Mutating a minibinder against a class F sortase

The target was a class F sortase from a Candidatus Saccharibacteria bacterium.

Target sequence: MSLSQAPSGQPVAVEPSGDVPSVVIPQAMPEWIAIPGKLDRIAMNPNGILPYGGVIHPVDDRPVFRTDSNEPGTDSPGTTLVYGHNYISEDGAFVPFSALEFVAVGDTIELGLPGGVLRYTVEQTFTVPKEKLVERADIFQNVPNRLVLITCDTVDGANTYDNRVVIADLSM

Starting binder sequence: SEEERRKRRVEEFKIRMYRIMRTSRKLIDEGKISKEDLDELVEKYFQVMVLLKRFAKGDESVEEELERLIKEMEDIVEAAQ

This is the structural model for those sequences.
């Protein structure tokens, strides 16, 4: 007799994927961004941005979501693109995305949405020369639940030479 | 003029900060900077940005503190190189 502990009707316990299901946060435009220990929470430009003349040029010093990219969410089907200036201004004004120069692989990035907070883990970061950015199709490929932060050339670009790119994937 | 001196000092501070930031990036990429030193650089960076704005607008009382903070940041990155 092959002994099972309860011959009839005994279920085989299947471990769920190991976790309590995460809270679902619907896709929406992000409202703020933080990088714990590197960039305190800062409001994003609520208007978003689109390329103008083939170029993304943030209208002020706030980080800004590119509205023809995928809105973030717990089940976003593609890459979310966020841009910001990277310079020290003439009058010493704070430029939040200058802090991306301190970011390392493994850092956490937080996006605040109306439905809650998304957390990403930095997988890669690197510098791209200004004239080479458009050639980097890998930066702009559509990857579910990916966040890419890009610094871009600004009005005072004499003190910034390259774009900082940070690639992060949702970790919750 | 005193205003011309102040504007020249602002530019000098900005150049030093740019060098610190670029050196910091290299040290991070090479794994040559401790977490403690990096946290200190980040904290001082934000303090410098606040004081540099005040100095640029004419508050010369912060100049000595600006110099001290920037020198401390320079020392951190130089020691890690």
């Amino acid at each position: 007799m092959s002994l099972s502990q309860a011959p009839s009707g005994q279920p085989v316990a299947v471990e769920p994927s190991g976790d309590v299901p995460s809270v679902v946060i619907p896709q929406a435009m992000p409202e703020w961004i933080a990088i714990p220990g590197k960039l305190d929470r800062i409001a994003m430009n609520p208007n978003g941005i689109l390329p103008y003349g083939g170029v993304i040029h943030p209208v002020d010093d706030r980080p800004v979501f590119r509205t023809d990219s995928n809105e973030p969410g717990t089940d976003s089907p593609g890459t979310t693109l966020v841009y910001g200036h990277n310079y020290i201004s003439e009058d010493g004004a704070f430029v939040p995305f200058s802090a991306l120069e301190f970011v390392a692989v493994g850092d956490t990035i937080e996006l605040g949405l109306p439905g809650g907070v998304l957390r990403y883990t930095v997988e890669q970061t690197f510098t791209v020369p200004k004239e080479k950015l458009v050639e980097r199709a890998d930066i702009f490929q559509n990857v579910p639940n990916r966040l890419v932060l890009i610094t871009c050339d600004t009005v005072d670009g004499a003190n910034t030479y390259d774009n900082r790119v940070v690639i992060a994937d949702l970790s919750m | 003029s005193e205003e011309e001196r102040r504007k020249r000092r602002v530019e000098e501070f900005k150049i030093r900060m740019y060098r610190i930031m670029r050196t910091s990036r290299k040290l991070i990429d090479e794994g040559k900077i401790s977490k403690e030193d990096l946290d200190e650089l980040v904290e001082k960076y934000f303090q410098v940005m606040v004081l540099l704005k005040r100095f640029a607008k004419g508050d010369e009382s912060v100049e000595e503190e600006l110099e001290r903070l920037i020198k401390e940041m320079e020392d951190i990155v130089e020691a890690a190189q």

All structures and effects on binding here were a model's predictions, presumably reasonable but never measured.

The first step combined K14Q and M21Q, and the variant looked like a far worse binder than the starting design in the prediction. In the binder's first helix, K14 had rested on target I88 and hydrogen-bonded to the S89 backbone, while M21 lay against target E101 and F102. With both glutamines, no reliable placement on the target emerged, and neither mutation could be blamed alone.

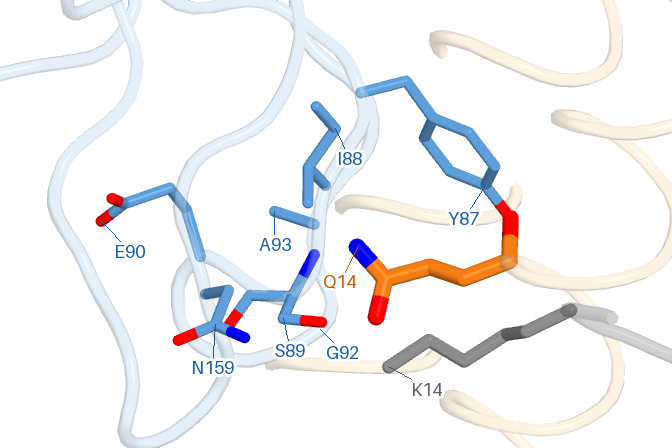
K14Q near target I88 and S89, with the old side chain gray, the new one orange and target residues blue. Each close-up shows one of several predicted models, with close polar atoms joined by dashes; the text follows the consensus of the predictions, so the two can differ.

With M49Q and L52H, both in the second helix, the complex was predicted to be more stable. Binder M49 had only grazed target G92, whereas Q49 settled against F94. Binder H52 kept the leucine's contact with G92, hydrogen-bonded to its backbone and also reached F94. Better coverage of this target loop may have helped, and the pair became the running best.

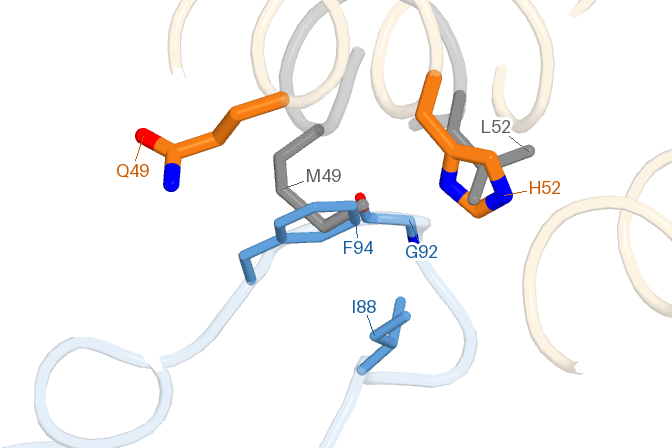
L52H and M49Q beside target I88, G92 and F94.

When D29N and Y45S were engineered in, the target was expected to find the binder a much looser partner. Binder D29, in the first helix, had hydrogen-bonded to target T125 and formed a salt bridge with R164. Binder Y45, in the second, had covered target F94, A99 and F102. With a charge and a ring both gone, the model could not settle on a binding arrangement.

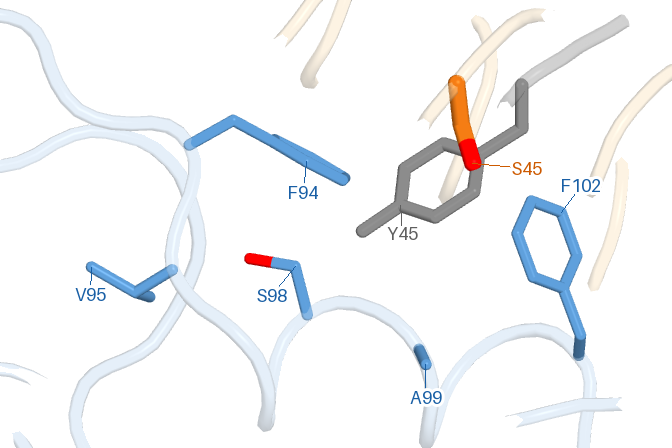
Y45S among target F94, A99 and F102.

The Y45I variant was predicted to be a far worse binder than the running best. Again there was no trustworthy placement, this time from a single mutation. Isoleucine is hydrophobic but short and branched, so it probably could not replace a flat ring spanning target F94 and F102, and serine would have offered still less.

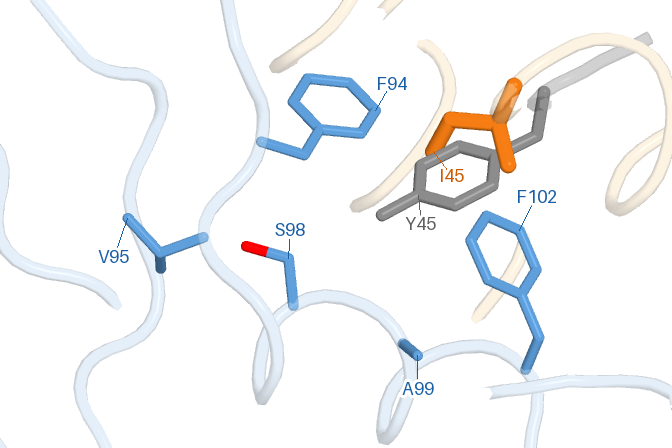
Y45I among target F94, A99 and F102.

Once the binder acquired R25K and D29E, the modelled complex was much less stable. Binder R25, in the first helix, had formed a salt bridge with target E101 and a hydrogen bond with T127, near the spot where D29 met R164. Both mutations preserved charge, yet no convincing complex formed. Side-chain geometry may have mattered, though the step could not show at which position.

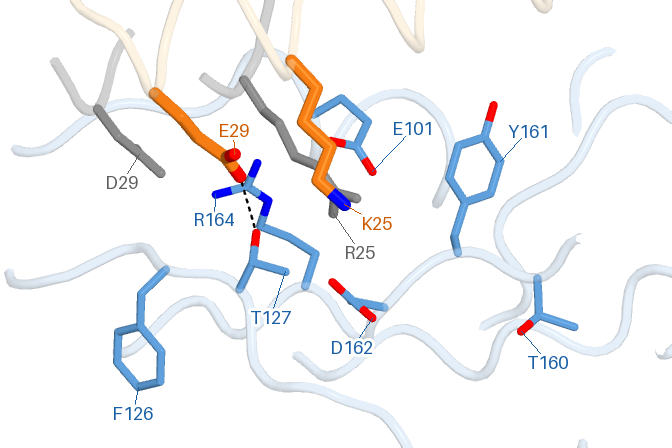
R25K and D29E facing target E101, T127, D162 and R164.

H52D made the binder a much looser partner in the prediction. The histidine had lain against target G92 and F94, but aspartate only brushed G92 and A93 and lost the backbone hydrogen bond. A short, charged side chain presumably made a poor cover for an aromatic ring.

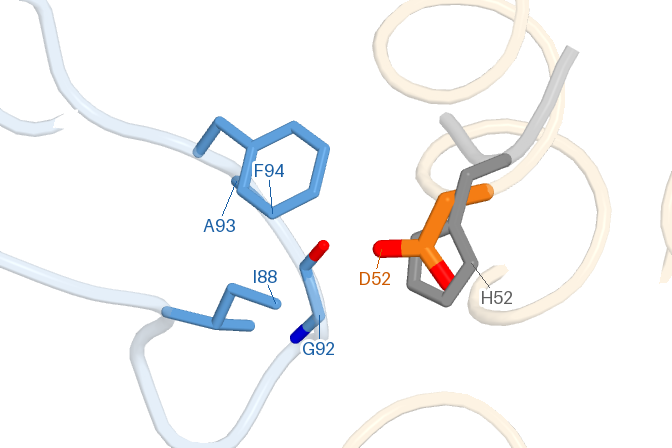
H52D beside target G92, A93 and F94.

The K53Q variant looked like a better binder in the model. In the second helix, binder K53 had hardly reached target D91 and G92, whereas glutamine rested on G92 and A93, and binder M21 gained contact with target F94. A shorter, neutral side chain seemed to sit more closely on this loop. K53Q joined the running best.

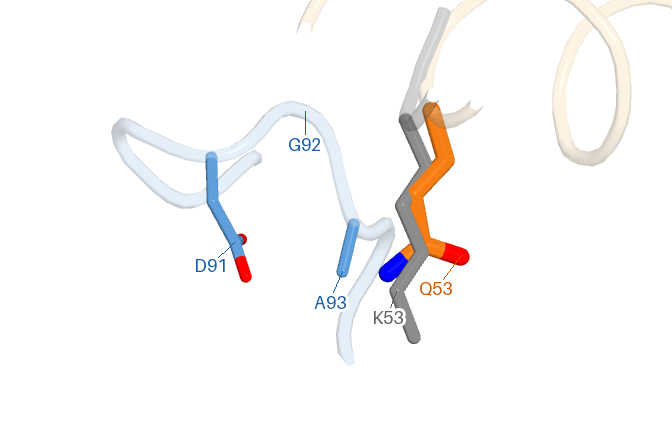
K53Q beside target D91, G92 and A93.

With K14N, the complex was expected to be much less stable. The asparagine still touched target I88, as lysine had, and the residue gained a backbone hydrogen bond with Y87. However, binder Y18 lost its packing and hydrogen bond with I88, and M21 left target F94. The shorter side chain may have changed how the first helix was seated.

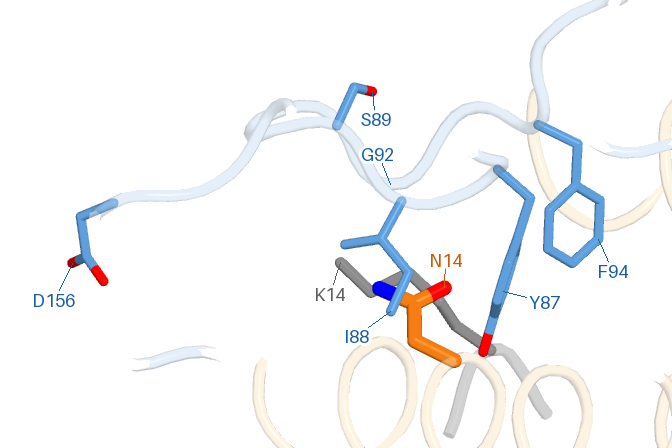
K14N near target Y87, I88 and S89.

When L38M was introduced, the target was predicted to find the binder a far looser partner. Binder L38, in the second helix, had pressed against target F102, while methionine touched A104 instead. The swap was conservative, but leucine's branched shape apparently suited the phenylalanine better than a flexible, unbranched chain.

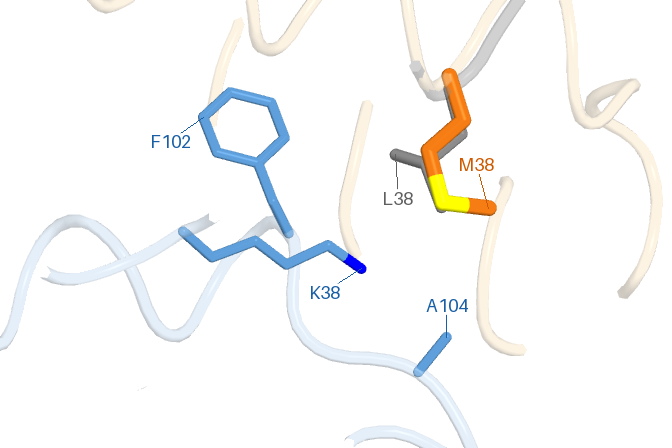
Binder L38M near target K38, F102 and A104.

The R25T variant was predicted to bind about as well as the running best and was not kept. Threonine still lay against target E101 and R164, but lacked the arginine's salt bridges to E101 and D162. Those bridges therefore seemed dispensable, which cast suspicion on D29E in the earlier pair without clearing R25K.

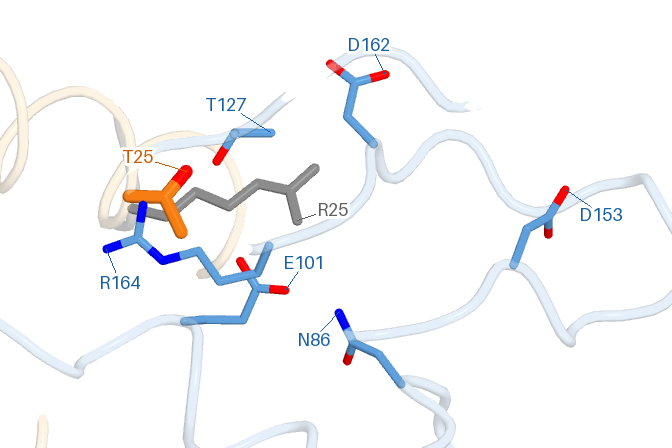
R25T facing target E101, D162 and R164.

After H52L, which restored the original residue, the computed complex was more stable. Leucine gave up the hydrogen bond to target G92 but still covered G92 and F94, and binder K14 gained hydrogen bonds to the target backbone at I88 and S89. Across leucine, histidine and aspartate, nonpolar packing appeared to matter most here. The result also hinted that M49Q had driven the earlier paired gain. L52 was carried forward with Q49 and Q53.

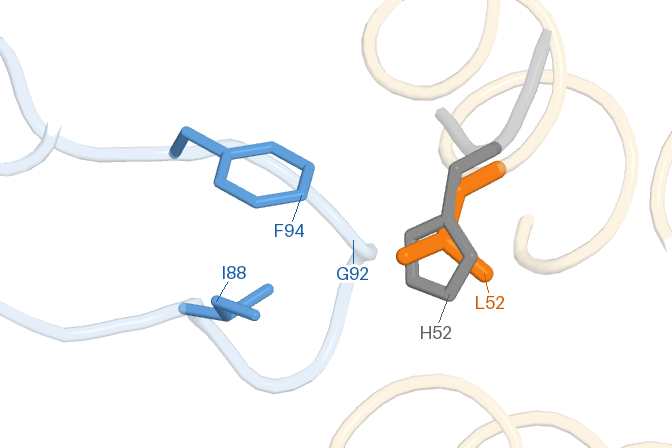
H52L beside target I88, G92 and F94.

Q49N left the binder an essentially unchanged partner in the prediction. Asparagine kept the contact with target F94 and added a hydrogen bond to its backbone, but binder M21 and L52 lost their contacts with that residue. The gain and losses may have cancelled, and Q49 stayed.

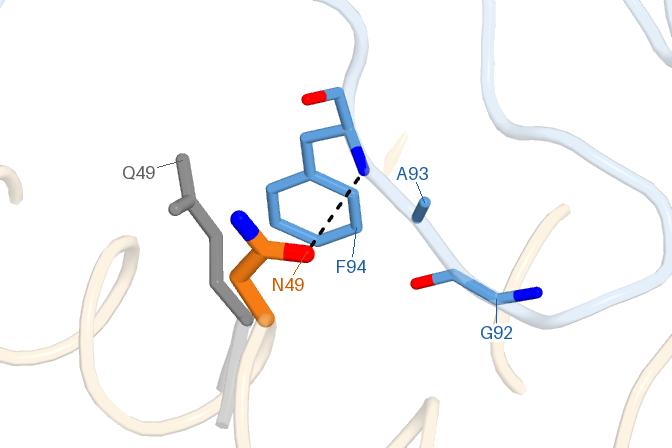
Q49N beside target G92, A93 and F94.

The variant with Y18V and I28Y, both in the first helix, looked like a far worse binder in the model. Binder Y18 had lain along target Y87 and I88 and hydrogen-bonded to the I88 backbone, whereas valine touched V155 instead. Binder I28 had covered target F102 and A104, but tyrosine found no lasting contact despite its size. Either loss could have been responsible.

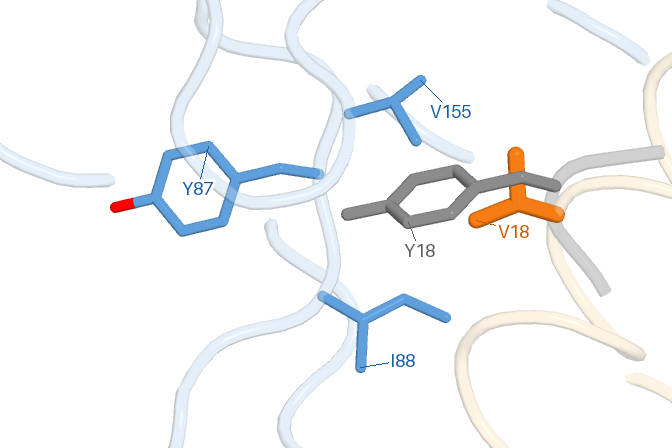
Y18V near target Y87, I88 and V155.

With K14I and I28A, the complex was predicted to be much less stable. Binder I14 still rested on target I88 but could not reproduce the lysine's hydrogen bonds to the loop backbone. Alanine at binder position 28 made no persistent contact, and binder S24 also came away from target F102. Both polar anchoring and hydrophobic cover were lost, so their costs could not be separated here.

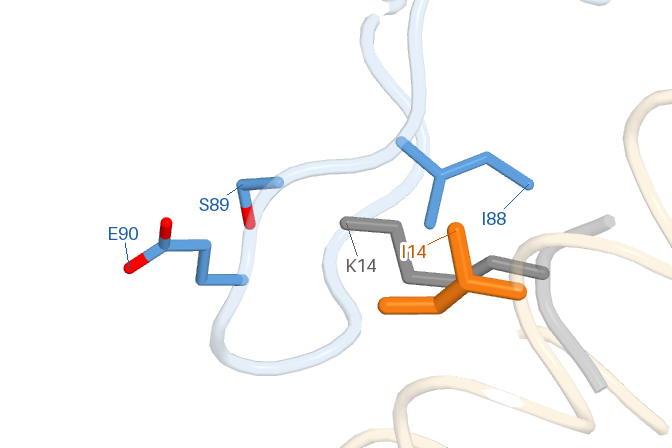
K14I beside target I88, S89 and E90.

When S24I and F46W were engineered in, the binder was expected to be a looser partner. In the first helix, I24 touched target F102 just as serine had. In the second, W46 traded the phenylalanine's packing on target G37 and K38 for L39 and A99, and hydrogen-bonded to the K38 backbone. Binder M21 lost target F94 and R25 changed its contacts, so the added bulk at either site may have shifted the fit.

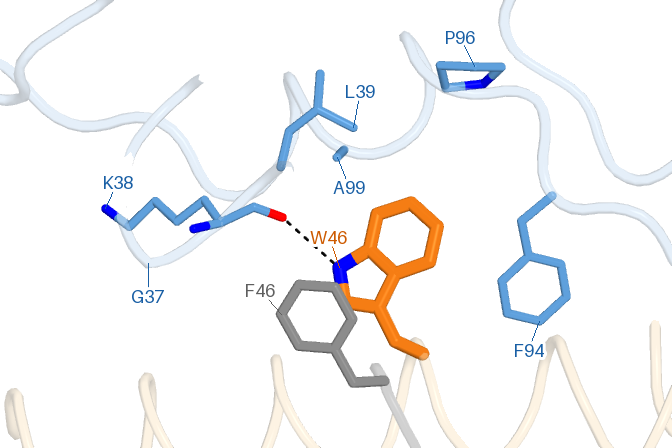
F46W among target G37, K38, L39 and A99.

The A56I variant looked neither better nor worse than the running best in the prediction. Both side chains, in the second helix, touched target D91, while small gains and losses appeared elsewhere. An acidic loop residue probably offered little reward for extra hydrophobic surface, and A56 was retained.

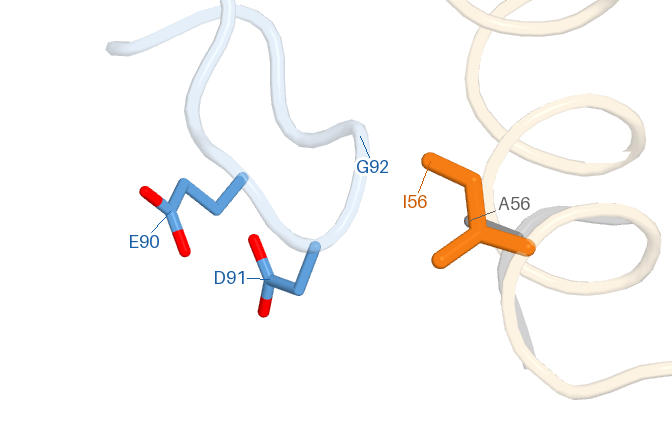
A56I beside target E90, D91 and G92.

Once the binder acquired F46Y and Q53W, the modelled complex was less stable. Binder Y46 hydrogen-bonded to the backbone of target K38 but lost G37, and W53 only skimmed the loop where glutamine had rested on G92 and A93. A new salt bridge from binder K57 to target D91 did not compensate. Poorer packing at either position was a plausible cause.

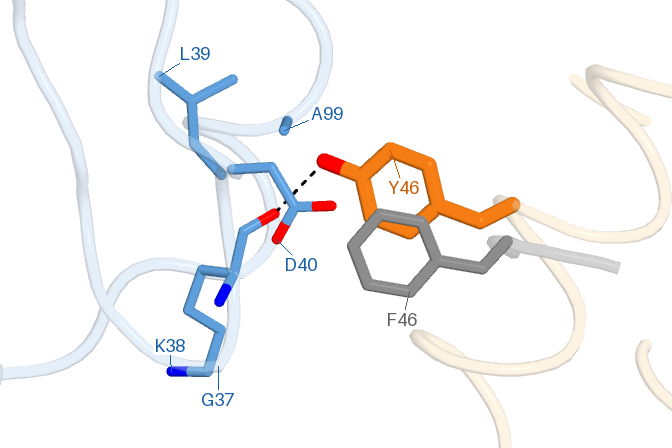
F46Y near target G37, K38 and L39.

K14I alone was predicted to make the binder a looser partner. Isoleucine touched target I88 and E90, but the backbone hydrogen bonds to I88 and S89 disappeared. Together with K14N, this suggested that the site preferred lysine's long reach and charged tip. The drop was smaller than with K14I and I28A together, implying that I28A had carried a cost of its own.

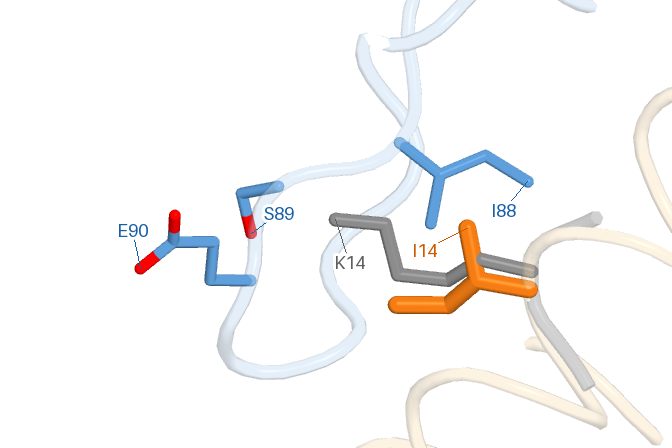
K14I beside target I88, S89 and E90.

The best design overall came from the H52L step and differed from the start only by M49Q and K53Q. It was predicted to bind far better than the starting design, with a confidently modelled interface.

Final binder sequence: SEEERRKRRVEEFKIRMYRIMRTSRKLIDEGKISKEDLDELVEKYFQVQVLLQRFAKGDESVEEELERLIKEMEDIVEAAQ

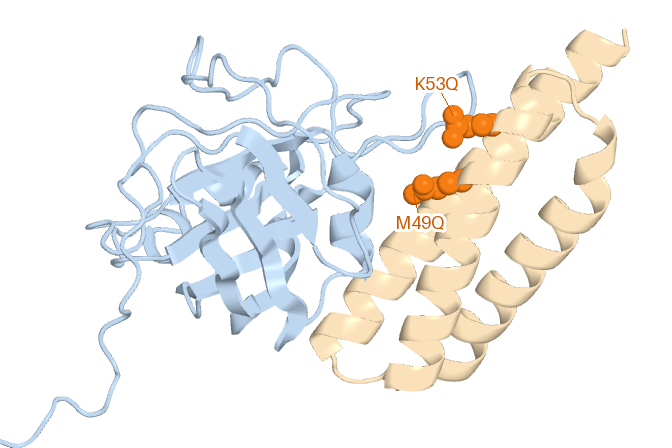
The final complex, with the target pale blue, the binder pale orange and side chains that differ from the start as orange spheres.

For this target, the predictions favored close, largely nonpolar cover over its F94 and F102. Binder Y45 and M21 spanned both rings, with L38 and I28 on F102 and L52 on F94. The evidence supported an aromatic ring at binder position 45 and branched hydrophobic side chains at 28, 38 and 52. Along the target's loop from G92 to F94, neutral amides did well: glutamine or asparagine at binder position 49, and glutamine at 53. Near target I88 and S89, lysine was preferred at binder position 14. Binder Y18, M21, D29 and F46 also seemed worth keeping, although they were changed only in pairs, while positions 25 and 56 each tolerated a substitution.

The predictions argued against shortening K14, removing the ring of Y45, putting methionine at binder position 38 or placing aspartate at 52. They also gave no reason to add bulk, or to trade packing on the target's phenylalanines for an extra hydrogen bond.